Tracing a nanobody's interface with a DUF6950 protein

The starting design is a 119-residue nanobody (VHH) modelled against a DUF6950 domain-containing protein from an unclassified Caudoviricetes virus. All structures here are predicted, and effects on binding are judged from those models rather than measured.

Target sequence, possibly one domain of the protein: MRIQNWPRVIADQIKEHSNIPFEWGKKDCCLAVADIVNLYAGFDIAEDFRGKYKTLLGSKRALKTYGQGDIKSTIDTMMTEIPVEEAGRGDLALVKTEAGESLAILFSTRAWAMGENGMVALTMDKVICTWRVE

Starting binder sequence: EVQLQESGGGLVQAGGSLRLSCAASGRTDGLFFEGWFRQAPGKEREFVAEIIVELDLTYYADSVKGRFTISRDNAKNTVYLQMNSLKPEDTAVYYCAAFLVDPSFEDYWGQGTQVTVSS

Numbering runs sequentially along each chain, not by an antibody scheme. In CDR1, binder F32 rests on target A11, F107, S108 and W112. In CDR2, binder I52 and L55 lie against target W112, binder Y59 covers target R110 and A121, and binder E50 and E54 form salt bridges with target R110 and R8, respectively. CDR3 spans target W6, P7, R8, A11, F107 and R89, the last paired with binder D107. All mutations are in the binder, and each variant is built on the current lead, initially this design.

1. For the binder carrying E54V/S104Y/F105A/D107F, association with the target is predicted to be favored over the starting design. Salt bridges to target R8 and R89 disappear, but binder F107 now packs on target S108 and T109. Binder A105 leaves target W6 for P7 and hydrogen-bonds to R89 through its backbone. These gains may outweigh the lost charge pairs, and the variant becomes the current lead.

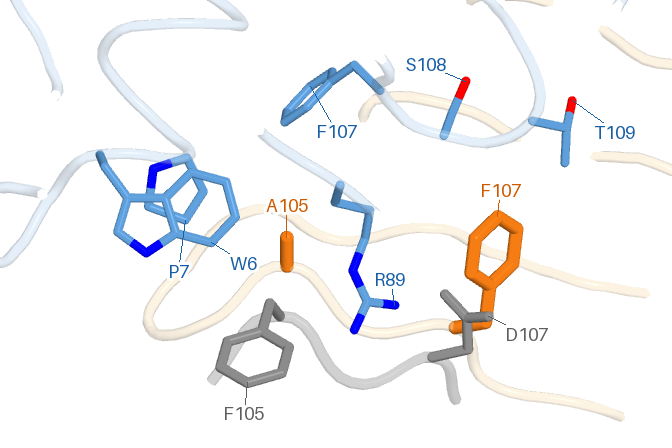
F105A and D107F near target W6, P7, R89, S108 and T109, with old side chains gray, new ones orange and target residues blue. The close-ups each come from a single predicted structure, whose polar contacts are dashed; the discussion ignores those that don't recur across predictions.

2. In the G30D/I52K/Y59S/F99Y variant, predicted recognition is far poorer than in the current lead. No reliable pose emerges. Binder I52 had covered target W112, Y59 target R110 and A121, and F99 target R89, F107 and S108. Making all these side chains more polar plausibly undermines the packing.

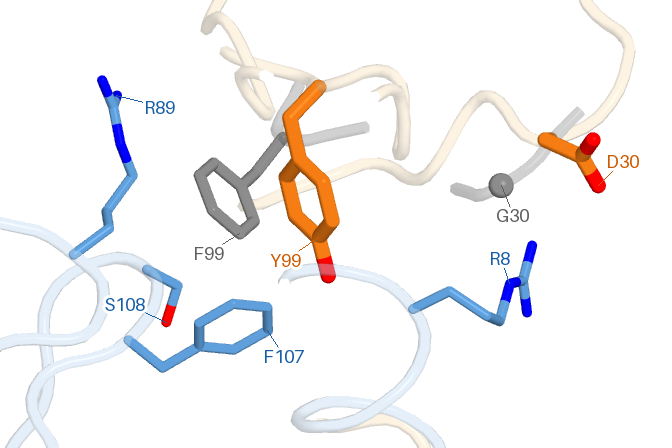
F99Y and G30D overlaid on the earlier pose, near target R8, R89, F107 and S108.

3. When G30I/D102Y/Y104G/F107N is introduced, modelled binding is weakened. Binder N107 gains a hydrogen bond to target R89 but gives up the ring's packing on S108 and T109. Binder position 102 loses a salt bridge to target R8, and binder A105 its backbone bond to R89. The new bond apparently falls short of compensating.

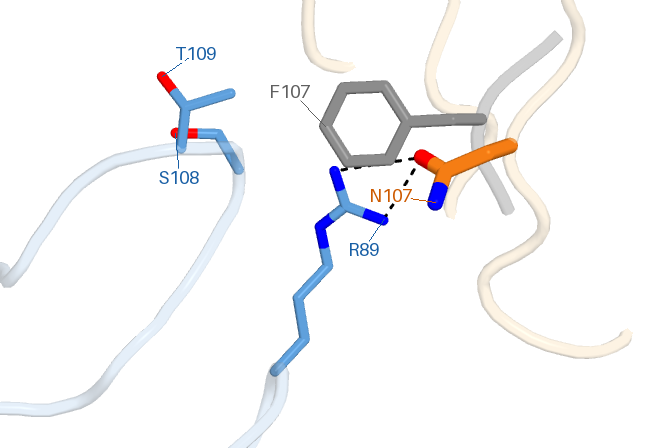
F107N beside target R89, S108 and T109.

4. Bottom line on G30L/F33A/V54D/V101S: improved predicted binding. Binder D54 forms a salt bridge with target K15, which valine only brushed. Binder S101 trades valine's packing for hydrogen bonds to target R8, one between backbones. Binder L57 settles on target W112 as L55 leaves it, while positions 30 and 33 remain marginal. Polar partners for the basic helix may explain the gain, and this variant becomes the current lead.

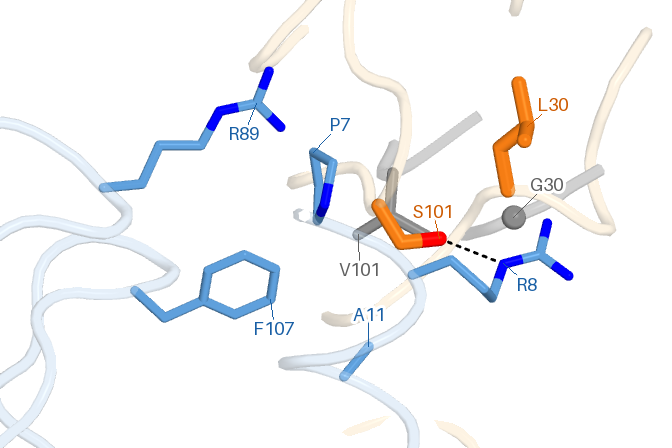
V101S and G30L near target P7, R8 and A11.

5. For the binder carrying F32L/L55F/P103L/E106R, association is predicted to be strongly disfavored relative to the current lead. The complex cannot be modelled with confidence. Binder F32 had bridged the target's helix (A11, I14, K15) and strands (F107, W112), a span leucine may not fill. E106R also puts a positive charge where the binder meets target R89.

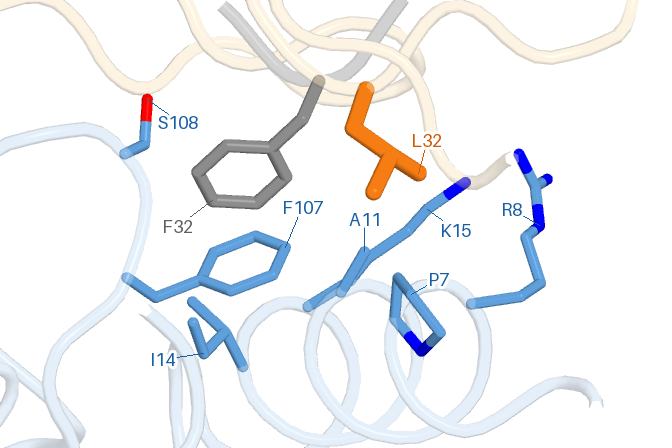
F32L among target A11, I14, K15 and F107.

6. In the F32L/E50S/P103S/Y104Q variant, computed recognition is much poorer, with no dependable placement. Besides losing the ring at 32, the binder gives up the acid that pairs with target R110 and the proline that rests on target P7. Any of these losses could contribute.

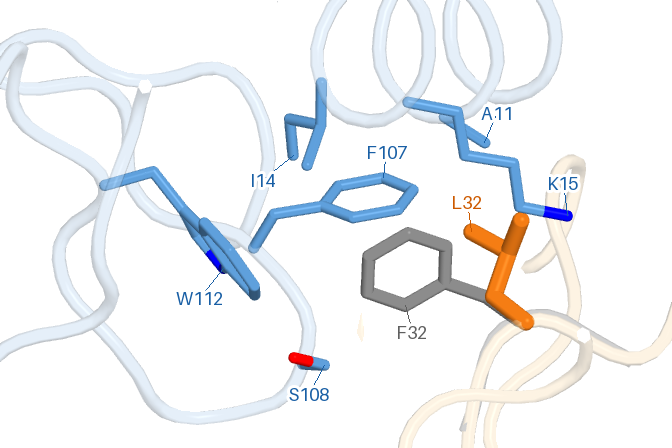
F32L overlaid on the earlier pose, near target A11, I14, F107 and W112.

7. When F32R/Y59E/L100Y/S101F is introduced, predicted binding is greatly weakened. The pose is uncertain, but arginine at binder 32 would bring charge into a largely nonpolar patch. Phenylalanine at binder 101 may also be too large for serine's place beside target R8.

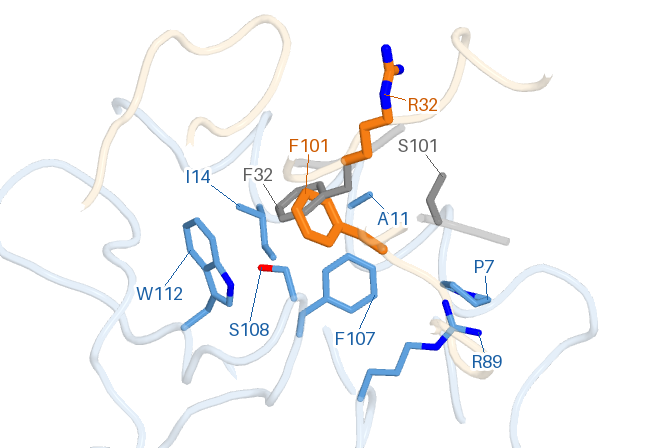
F32R and S101F overlaid on the earlier pose, near target P7, A11, F107 and W112.

8. Bottom line on Y59F/D102G: poorer predicted binding. Binder F59 still covers target R110 and A121, and G102 keeps the backbone bond to target R89. Binder P103 slips off target P7, while binder D54 gains packing on target K15. These small changes do not clearly explain the decline, though glycine may loosen CDR3.

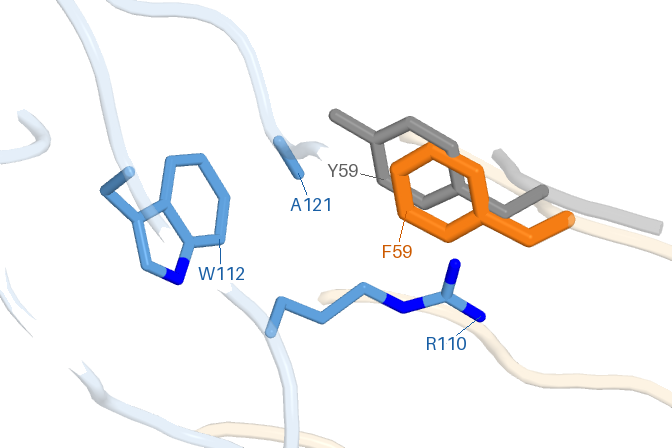
Y59F beside target R110, W112 and A121.

9. For the binder carrying L57S/S101T/A105G/E106R, modelled association is strongly disfavored. Binder T101 packs on target P7 and R8 in place of serine's hydrogen bonds. Binder S57 loses hold of target W112, and binder R106 no longer touches target R89. A shortened hydrophobic side chain and like-charge repulsion are plausible causes.

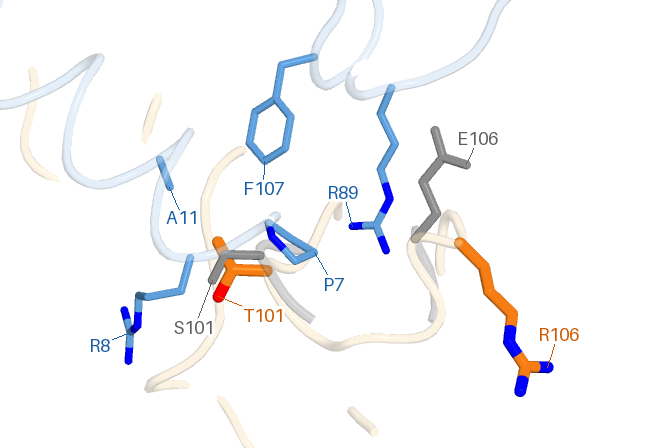
S101T and E106R near target P7, R8 and R89.

10. In the F32S/E50N/S101W/A105R variant, predicted recognition is far poorer, and no convincing pose forms. Serine at binder 32 would leave the target's hydrophobic patch uncovered, and asparagine at binder 50 cannot form a salt bridge with target R110. Tryptophan at binder 101 may crowd the helix.

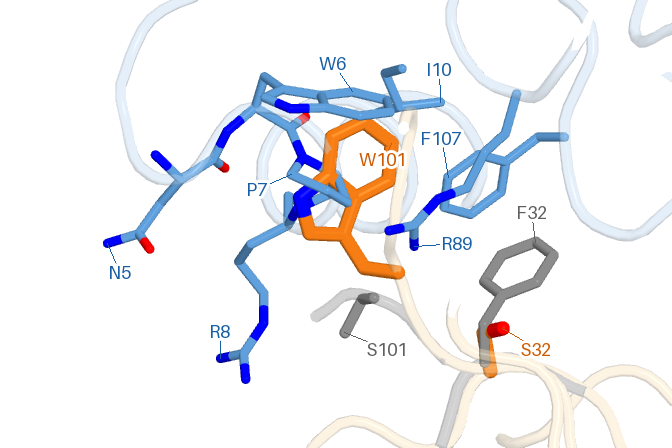
S101W and F32S overlaid on the earlier pose, near target P7, R8 and F107.

11. When D29E/F32R/D54N/Y104H is introduced, computed binding is sharply weakened. The nanobody adopts a different pose, with its R32 against target L56 and hydrogen-bonded to the backbone of target A99. Binder positions 29 and 54 lose their salt bridges to target R8 and K15. The original patch probably suits arginine poorly.

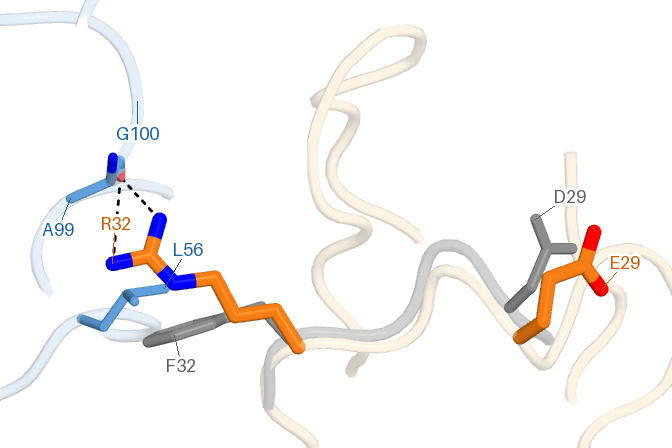
F32R and D29E with the old binder overlaid on the new pose, showing target L56, A99 and G100.

12. Bottom line on V53D/Y59Q/P103W/E106Q: much poorer predicted binding. No trustworthy complex results. The binder loses its aromatic cover for target R110 and A121 and its negative charge beside target R89. Swapping proline for tryptophan next to target P7 could also reshape CDR3.

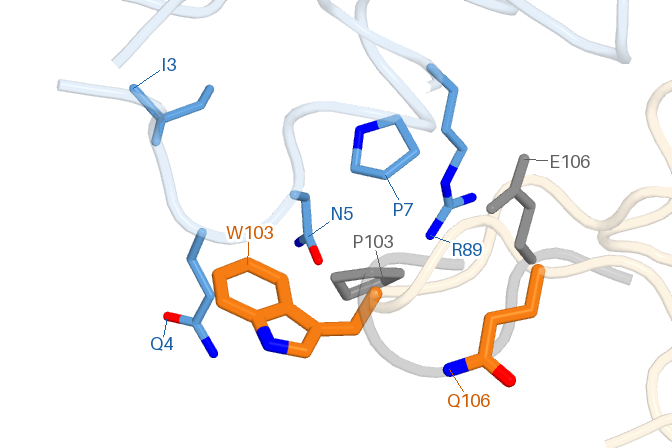
P103W and E106Q overlaid on the earlier pose, near target Q4, P7 and R89.

13. For the binder carrying L30I/Y59V/F99A/P103L, association is predicted to be heavily disfavored, with no settled pose. All the replacements are nonpolar, yet the binder loses the rings that lay on target R110, S108 and P7. Shape appears to matter beyond hydrophobicity alone.

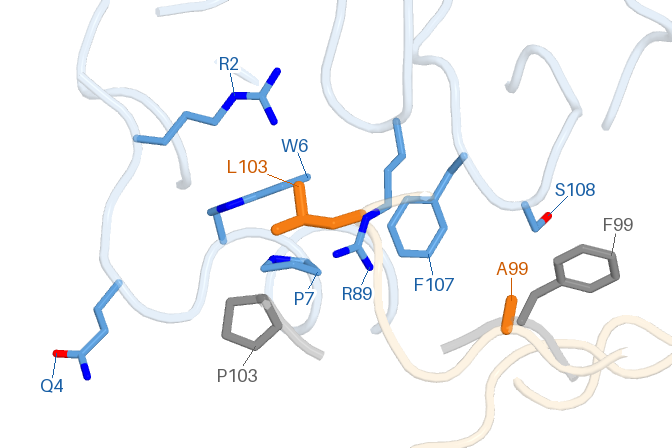
P103L and F99A overlaid on the earlier pose, near target P7, R89, F107 and S108.

14. In the A33V/I52W/L57F/F99L variant, modelled recognition is far poorer. The pose shifts as binder W52 spreads over target A11, I14, F107 and W112, and binder F57 moves from target W112 to K15. Binder F32 loses target I14, S108 and W112, which suggests that the tryptophan competes for its space.

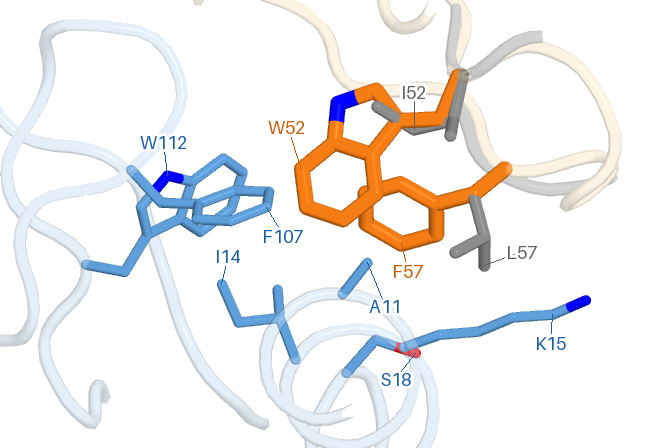
I52W and L57F with the old binder overlaid on the new pose, showing target A11, I14, K15 and W112.

15. When L100V/S101T is introduced, predicted binding is improved. Binder T101 exchanges serine's hydrogen bonds for packing on target P7 and R8. Binder V100 keeps its backbone bond to target R89, and binder P103 and A105 add their own. The β-branched side chains may steady CDR3 around that arginine. S101T also appears in variant 9, whose decline therefore more likely reflects its other mutations. This variant becomes the current lead.

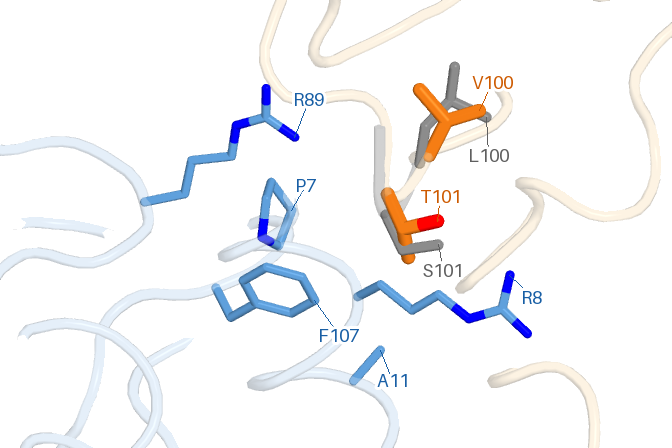
S101T and L100V near target P7, R8 and R89.

16. Bottom line on Y104H/E106Q: poorer predicted binding. Binder H104 makes no lasting contact, and Q106 only grazes target R89. Binder V100 and D102 lose their backbone bonds to that arginine, despite new CDR3 packing on target W6, P7 and F107. The acid at binder 106 may help keep the loop in place.

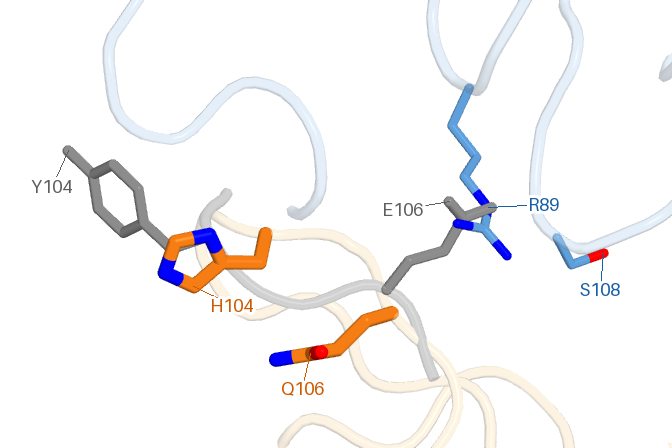
E106Q and Y104H near target R89 and S108.

17. For the binder carrying E50Y/Y59V/V100W/A105W, predicted association is strongly disfavored. The model finds no credible pose. Binder E50 had bonded to target S108 and R110, with binder Y59 also covering R110. Both side chains are replaced, and the tryptophans may distort the backbone that holds target R89.

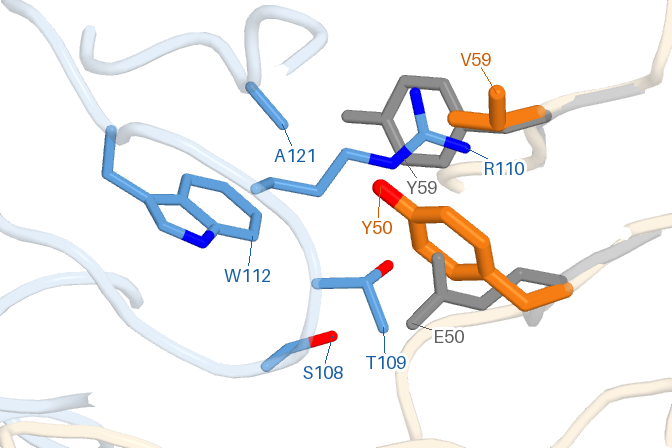
E50Y and Y59V overlaid on the earlier pose, near target S108, R110 and A121.

18. In the F32Y/F99D variant, computed recognition is much poorer, and the placement is unreliable. Both binder phenylalanines had packed on target F107 and S108. Burying a hydroxyl or a carboxylate there is probably costly, though the two effects cannot be separated.

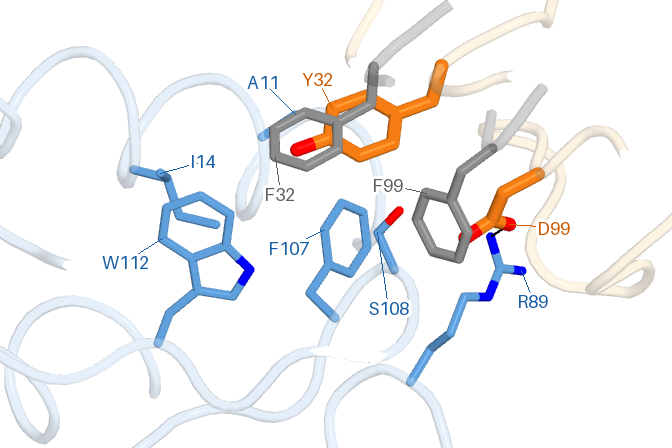
F32Y and F99D near target A11, R89, F107, S108 and W112.

The best design overall is variant 15, which carries G30L/F33A/E54D/L100V/V101T/S104Y/F105A/D107F relative to the start. It is predicted to bind far better than the starting design, with a confidently modelled interface.

Final binder sequence: EVQLQESGGGLVQAGGSLRLSCAASGRTDLLFAEGWFRQAPGKEREFVAEIIVDLDLTYYADSVKGRFTISRDNAKNTVYLQMNSLKPEDTAVYYCAAFVTDPYAEFYWGQGTQVTVSS

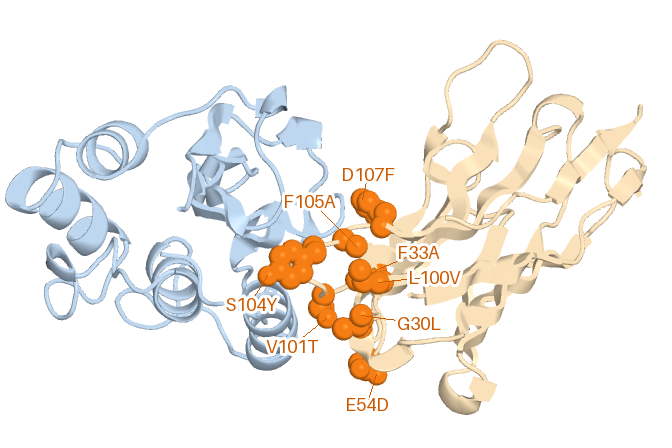
The final complex, with the target pale blue, the binder pale orange and side chains that differ from the start as orange spheres.

Because mutations always come in groups, the preferences at single positions are inferences. The predictions favor a hydrophobic core, with phenylalanine at binder 32 over target A11, I14, F107, S108 and W112, and another at binder 99 against target R89, F107 and S108. Every variant replacing either fares far worse. Target W112 appears to suit medium aliphatic side chains at binder 52 and 57, and target R110 an acid at binder 50 alongside tyrosine at 59. Binder L55 covers target K15, and binder F107 covers target T109.

In CDR3, the predictions favor a compact residue such as threonine at binder 101 against target P7 and R8, and proline at binder 103 on target P7. Target R89 is held by backbone hydrogen bonds from binder 100, 102, 103 and 105, with glutamate at 106 alongside. The models argue against polar groups in the core, bulky aromatics at binder 52, 100, 101 or 103, and positive charge near target R89.